# Reading side-chain replacements in a minibinder for dihydroneopterin aldolase

The target is dihydroneopterin aldolase from Campylobacterota.

Target sequence: MKIHIEQLSFEAIIGLLDFERHTPQRVVVDIEAKYSYKNKSFINYAELSTLIKKLITEQKFKLLEEALLALEEIIKEHYPTIERLKIKIAKPDILSDCTVALSKEWNYQLS

Starting binder: NEFERDLQHLFDLADAEQQIASARYRDQLRRQGVGEEEVERLAEAKDKELAEEFAEARERAKVTHARKVAETLAARRQQNQ

A model of the two together, with the target as the first chain:
Amino acid sequence: MKIHIEQLSFEAIIGLLDFERHTPQRVVVDIEAKYSYKNKSFINYAELSTLIKKLITEQKFKLLEEALLALEEIIKEHYPTIERLKIKIAKPDILSDCTVALSKEWNYQLS
Amino acid sequence: NEFERDLQHLFDLADAEQQIASARYRDQLRRQGVGEEEVERLAEAKDKELAEEFAEARERAKVTHARKVAETLAARRQQNQ
Repeated sequence: MKIHIEQLSFEAIIGLLDFERHTPQRVVVDIEAKYSYKNKSFINYAELSTLIKKLITEQKFKLLEEALLALEEIIKEHYPTIERLKIKIAKPDILSDCTVALSKEWNYQLS
Repeated sequence: NEFERDLQHLFDLADAEQQIASARYRDQLRRQGVGEEEVERLAEAKDKELAEEFAEARERAKVTHARKVAETLAARRQQNQ
């Protein structure tokens, strides 16, 4: 089973630069999670979306890599049946001529 | 191996974020009307500061990665019992 959350958009304090520490900016998160039905577990996308927004808005991360790692940890803790997780975080308004995003994938399946 | 590739990917993310922060800083200065010669001077100093911040981030990532590797290997040994 896969769940997709696409274009989850909200404002947060995120970034290393001085003005970023004081000015909310738009953040866009995309999630792809593959998980097992063997345990009859269900991933509630509304609950997952709330968890993501809450973590990022409350933690005020300086680095996107820190945000990626923290999101992975809290999502895997709440949804232990996840077998593969991909997270993409974008700060779409930071450059005048392009959109910038960072992403990472985790695979929890044993070889 | 898979663990080494994962650590390299963390380093690549830090490198990309450093470049993004530098580009954003330059854009901010230009929007404030700072002339190009002064933008380059200020950006050079800022880039040294950013390099120090991201070097520290890489060291933290190494420690976190090593811990997660140890936890993964321990979990795999328990599953084989």

All structures and outcomes here are computed rather than measured, with each effect judged by comparing predicted interfaces.

## Q to H at position 28

What happens when the binder's Q28 becomes histidine? Predicted affinity is higher. Both side chains rest against the target's F19, so the gain may come from how a flat imidazole ring fits an aromatic partner. This design becomes the template, the best so far, on which further replacements are made.

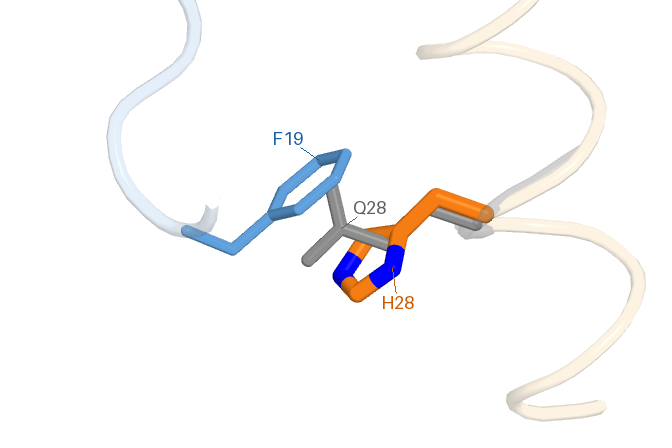
Q to H at position 28, with the old side chain in gray, the new one in orange and the target's F19 in blue. Throughout, dashed lines are the polar contacts of just the one model drawn; only those that persist from model to model count as bonds in the text.

## D to N at position 6 and K to I at position 68

How does the binder fare with these two charges removed? It is predicted to bind worse, and the template stays. Binder D6 and K68 form salt bridges with target K104 and E72, respectively. Now the pose shifts: N6 meets target L69, I68 meets target Q59 and F61, and binder R60 loses its bridge to target E66. The lost charge pairs probably matter, but neither replacement can be blamed alone.

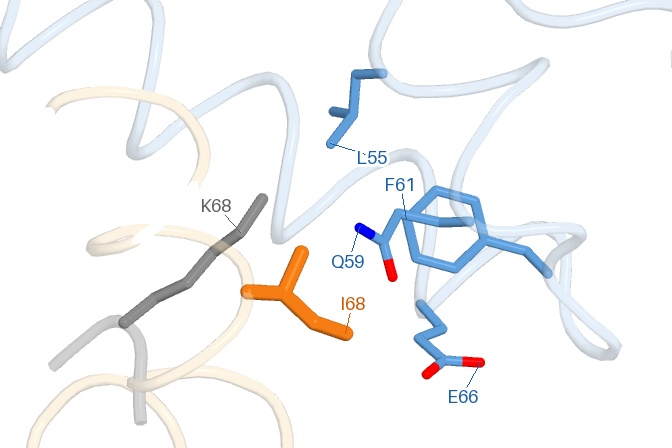
K to I at position 68 near target L55, Q59, F61 and E66, with the old binder laid onto the new pose.

## D to E at position 27

Does a longer acid at position 27 make a difference? Predicted affinity hardly moves. Binder D27 only grazes target I94 and S96, whereas E27 makes a hydrogen bond with S96. An added hydrogen bond need not pay, perhaps because water serves those groups just as well. The template keeps D27.

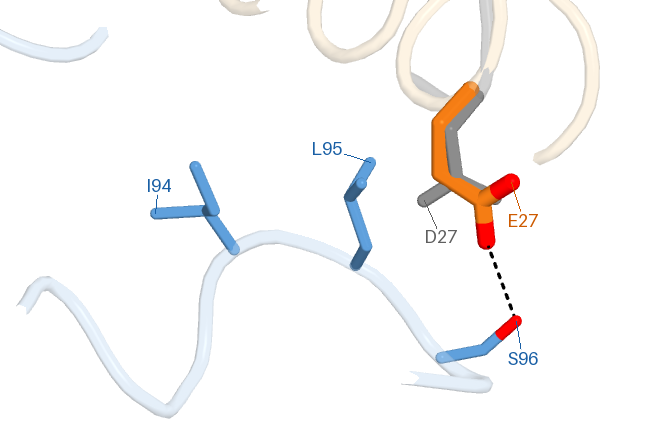
D to E at position 27, beside target I94, L95 and S96.

## E to F at position 17 and E to V at position 53

What if both glutamates turn hydrophobic? The design is a far poorer predicted binder and is set aside. In the template, E17 lies against target L63, L64 and L102 and hydrogen-bonds to the backbone of L64 and E65, while binder E53 touches target L16. The new design cannot be placed reliably, so its contacts are unknown, though a phenylalanine side chain could not make those hydrogen bonds.

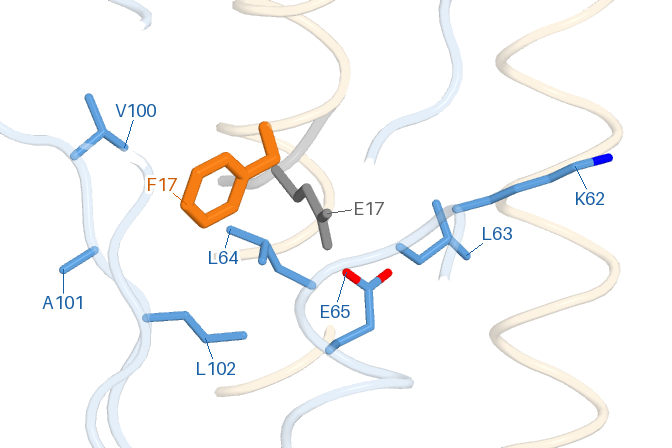
E to F at position 17, shown with target L63, L64, E65 and L102.

## E to W at position 17

And tryptophan at position 17, by itself? Predicted affinity is far lower, so the template is unchanged. Again no trustworthy pose emerges, and this time position 17 alone is responsible. The likely reading is that the target backbone at L64 and E65 calls for a compact hydrogen-bond acceptor, despite the leucines around it.

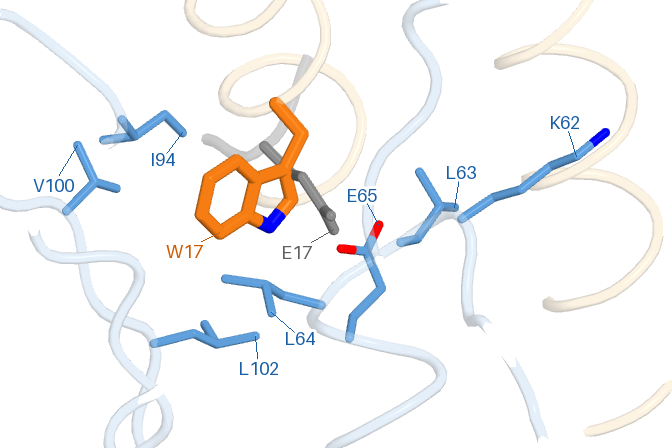
E to W at position 17, shown with target L63, L64, E65 and L102.

## H to S at position 9

How much does the binder's ring at position 9 matter? Its replacement by serine is predicted to be tolerated, without gain. H9 leans on target K104, and S9 hydrogen-bonds to the same lysine, so one modest interaction seems to stand in for another. The template retains H9.

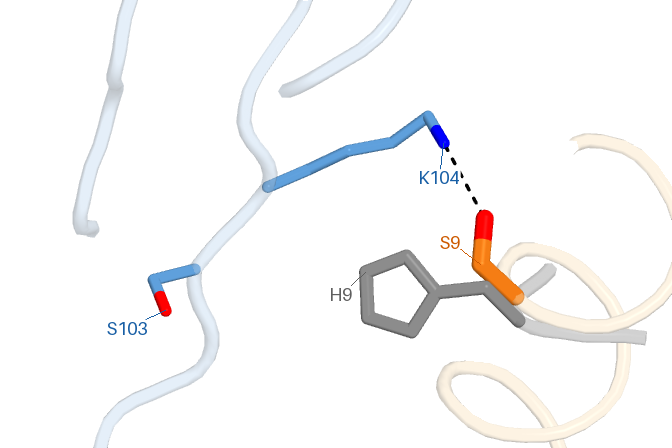
H to S at position 9, next to target S103 and K104.

## L to E at position 10 and L to V at position 13

What comes of trading these leucines for an acid and a shorter hydrophobe? The pair is predicted to be severely damaging and is dropped. Binder L10 covers target L69 and K104, and binder L13 reaches target E65, L102 and K104. E10 gains a salt bridge to K104 but sits near the like charge of E65, while V13 touches only E65. Binder D6 also loses its bridge to K104. Lost packing and repulsion may both contribute.

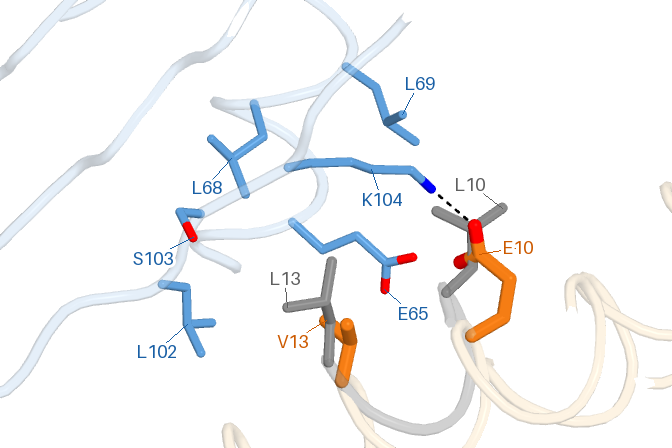
L to V at position 13 and L to E at position 10, among target E65, L69, L102 and K104.

## E to D at position 17 and E to I at position 53

Where does a shorter acid at 17, paired with isoleucine at 53, lead? To a far better predicted binder, which becomes the template. Binder D17 keeps the hydrogen bond to the target's L64 backbone, though it loses the one to E65 and lies near that residue's negative charge. I53 touches target L16, as E53 does.

Elsewhere, binder L13, I20 and A23 gain contact with target L68, L102 and L95, respectively. Perhaps the shorter acid lets the first helix settle closer, while isoleucine makes a better partner for leucine, but the credit cannot be divided.

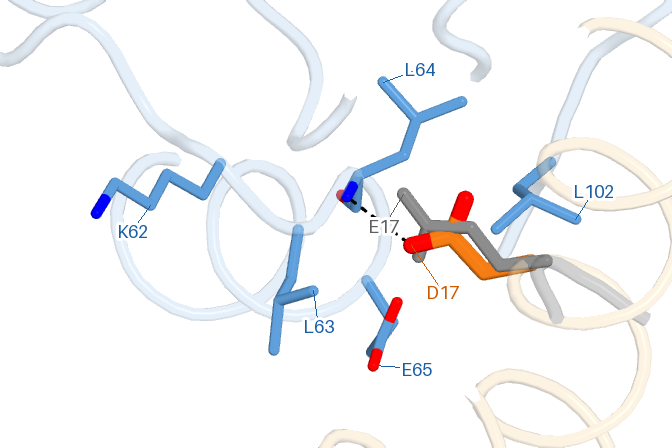
E to D at position 17, beside target L63, L64, E65 and L102.

## R to D at position 24

What does reversing the charge at position 24 do? The design is predicted to bind about equally well, and R24 stays for now. Both side chains touch target L17, F19 and I94. Arginine pairs with target E20 and hydrogen-bonds to target Q25, but lies near the target's positive K91. Aspartate pairs with K91 but lies near E20. Either charge seems to buy an attraction at the price of a repulsion.

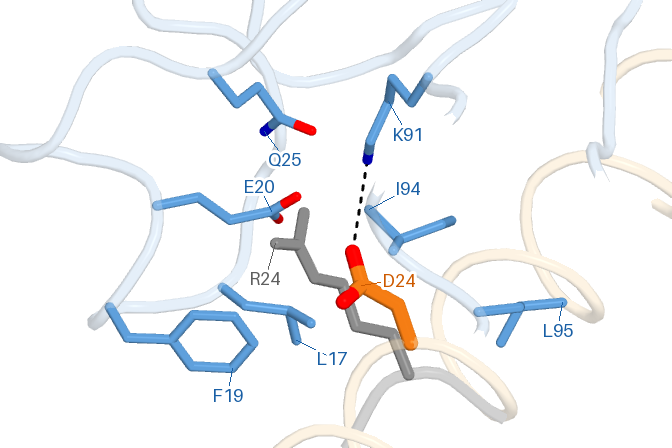
R to D at position 24, among target L17, F19, E20, Q25, K91 and I94.

## F to M at position 54

How does methionine compare with phenylalanine on the second helix? Predicted affinity is lower, and the template keeps F54. The ring spans target L16 and L63, whereas M54 reaches only L63, and binder I53 also parts from L16. A broad, rigid ring probably fills this hydrophobic space better than a flexible chain.

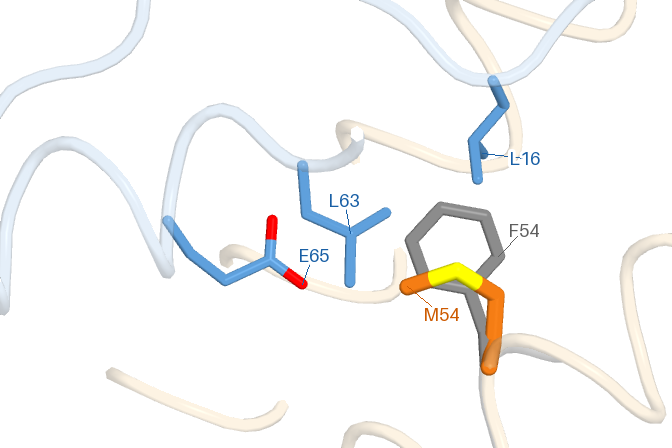
F to M at position 54, near target L16, L63 and E65.

## A to I at position 23

Does more hydrophobic bulk at position 23 change anything? Predicted binding stays about level. Alanine already touches target L95, and isoleucine finds no further partner, which may be why the extra carbons earn nothing. A23 remains in the template.

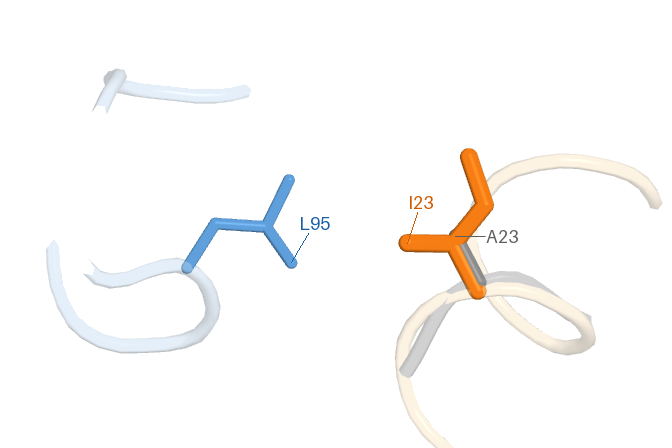
A to I at position 23, beside target L95.

## L to Q at position 13

What if the binder's L13 becomes a polar residue of similar size? This design is predicted to bind far worse and is discarded. Leucine nestles against target L68, L102 and K104, while glutamine merely brushes target L102 and S103. Binder D6 loses its bridge to K104, and binder D17 its contact with L102. The leucine appears to seat this whole stretch of helix on a hydrophobic patch.

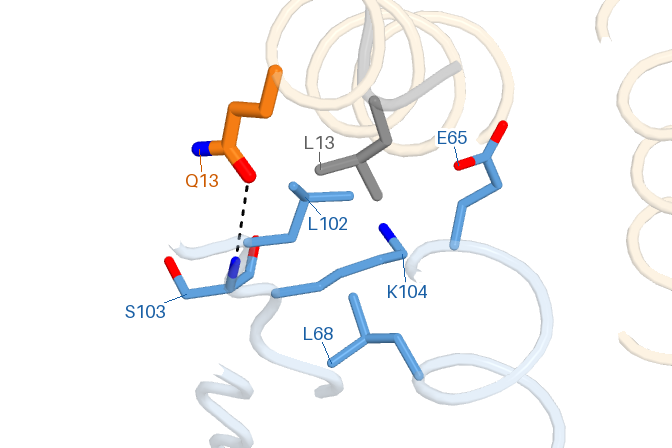
L to Q at position 13, among target L68, L102, S103 and K104.

## H to L at position 28

Which suits position 28, histidine or leucine? Leucine gives the poorer predicted binder, so H28 stays. Both touch target F19, but with leucine, binder Y25 leaves target L17 and binder H9 leaves target K104, although binder I20 gains target I94. Since histidine outdoes both glutamine and leucine, ring shape may count for more here than hydrophobicity.

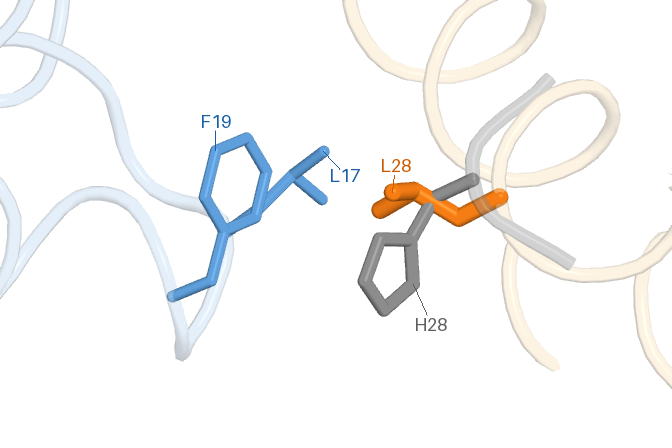
H to L at position 28, next to target L17 and F19.

## L to M at position 10 and F to L at position 54

What is the effect of exchanging these hydrophobes for others? Predicted affinity is much lower, and neither replacement is kept. M10 holds on to target L69 but gives up the leucine's contact with target K104. L54 has no lasting contact, where F54 meets target L16 and L63. That fits the result for methionine at 54, although position 10 may share the blame.

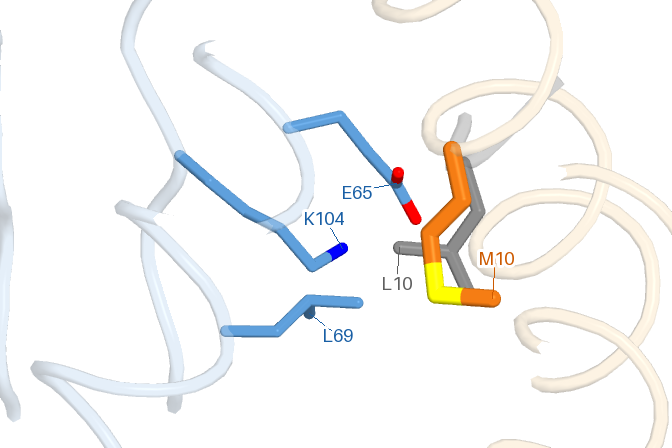
L to M at position 10, near target E65, L69 and K104.

## H to D at position 9 and A to T at position 21

How do an acid at 9 and a threonine at 21 fare together? They are predicted to be tolerated, no more, and the template stands. D9 makes a salt bridge with target K104 in place of the histidine's packing and hydrogen bond. T21 rests on target L17, which alanine only skims, while binder L50 loses target L16. These exchanges may simply balance.

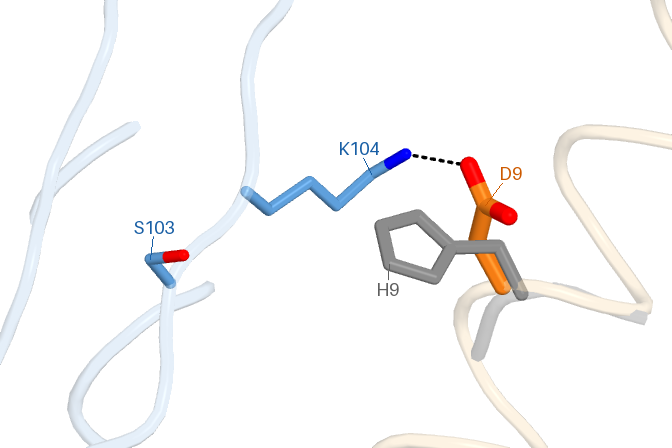
H to D at position 9, beside target S103 and K104.

## H to N at position 9

What about a neutral amide at position 9? Predicted affinity is essentially unchanged, and H9 is retained. Asparagine preserves the hydrogen bond to target K104 without the ring's packing, and binder R76 picks up target L110. The lysine seems content with a range of polar partners here.

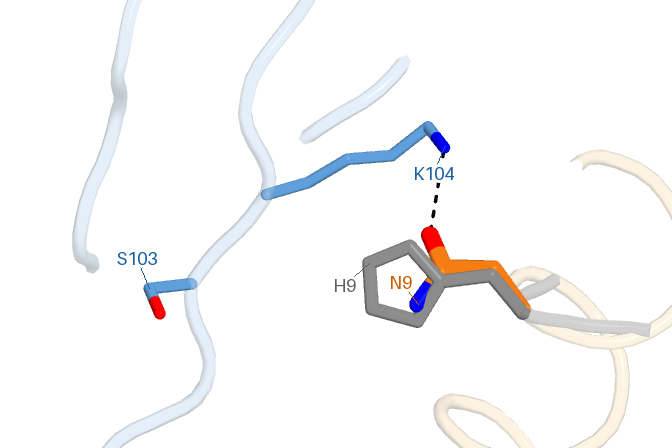
H to N at position 9, with target S103 and K104.

## R to A at position 24

What happens if the binder's R24 is cut back to a methyl group? The replacement is predicted to be advantageous and enters the template. Alanine keeps only the contact with target I94, giving up target L17, F19, E20 and Q25, while binder D27 gains a hydrogen bond to the backbone of target S96.

Arginine and aspartate each face a like charge here, the target's K91 or E20. A small neutral residue avoids both conflicts, which plausibly outweighs the lost contacts.

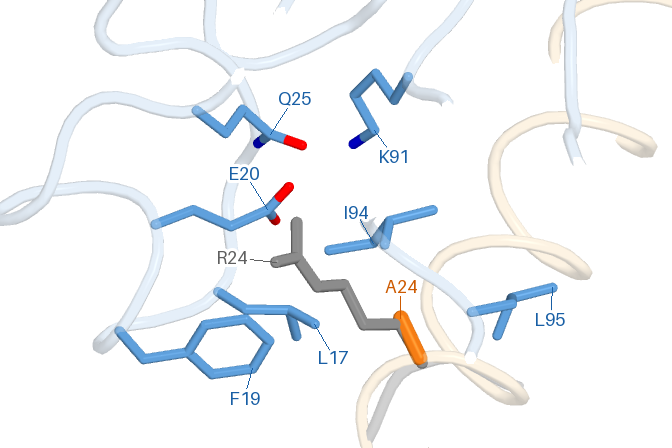
R to A at position 24, among target L17, F19, E20, Q25, K91 and I94.

## E to R at position 40

Does a charge reversal at position 40 register? The design is about as good a predicted binder as the template, which keeps E40. Neither side chain maintains contact with the target, the likely reason for the indifference.

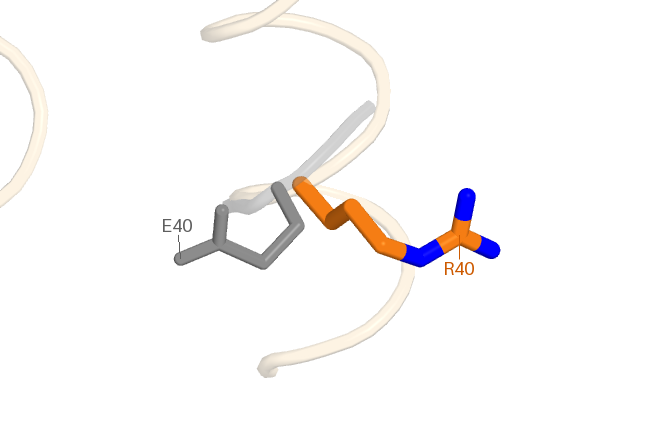
E to R at position 40, with no target residue close enough to be drawn.

## A to I at position 21

What does isoleucine bring to position 21? It leaves predicted affinity about the same and is not adopted. Alanine scarcely reaches target L17, whereas I21 lies against both L16 and L17. Yet binder L50 and F54 lose L16, and binder A23 loses target L95, so the new packing may just displace the old.

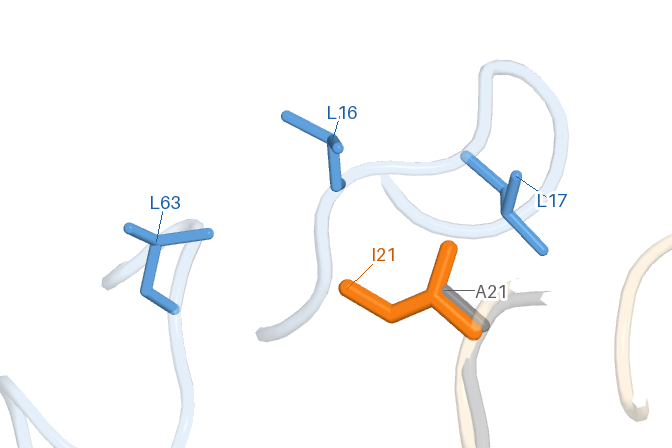
A to I at position 21, near target L16, L17 and L63.

## What this target wants from a binder

The best design carries E to D at position 17, R to A at position 24, Q to H at position 28 and E to I at position 53. It is predicted to bind far better than the starting binder, with a confidently modelled interface.

Final binder: NEFERDLQHLFDLADADQQIASAAYRDHLRRQGVGEEEVERLAEAKDKELAEIFAEARERAKVTHARKVAETLAARRQQNQ

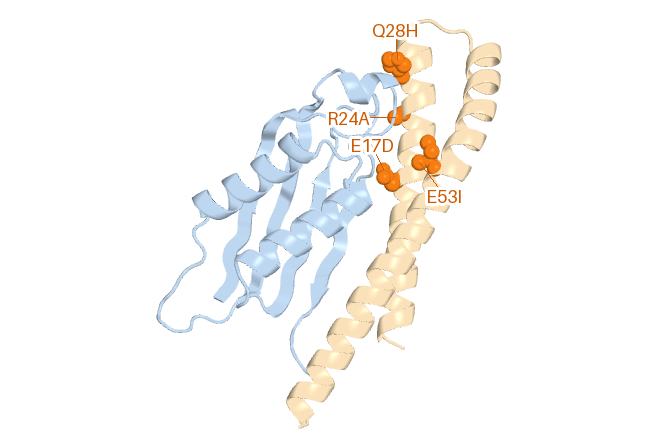
The whole final complex, with the target in pale blue, the binder in pale orange and the side chains that differ from the start as orange spheres.

The predictions favor a hydrophobic face on the binder's first helix, with L10, L13 and I20 covering target L68, L69, V100, L102 and K104. The evidence is clearest for leucine at 13. Within that face, position 17 is best served by an acid that accepts a hydrogen bond from the target's L64 backbone, and aspartate does best, though it is tested only alongside I53. Farther along, the predictions prefer a small neutral residue at 24 and histidine at 28, against target F19.

On the second helix, they favor phenylalanine at 54 across target L16 and L63, with binder L50 and I53 also on L16. The salt bridges from binder D6, R60 and K68 to target K104, E66 and E72 look worth keeping, although none is tested alone.

The predictions argue against large aromatics at 17, a polar residue at 13, leucine at 28 and loss of the ring at 54. Positions 9, 21, 23, 27 and 40 accept the replacements tried but gain nothing from them, even where a new contact appears.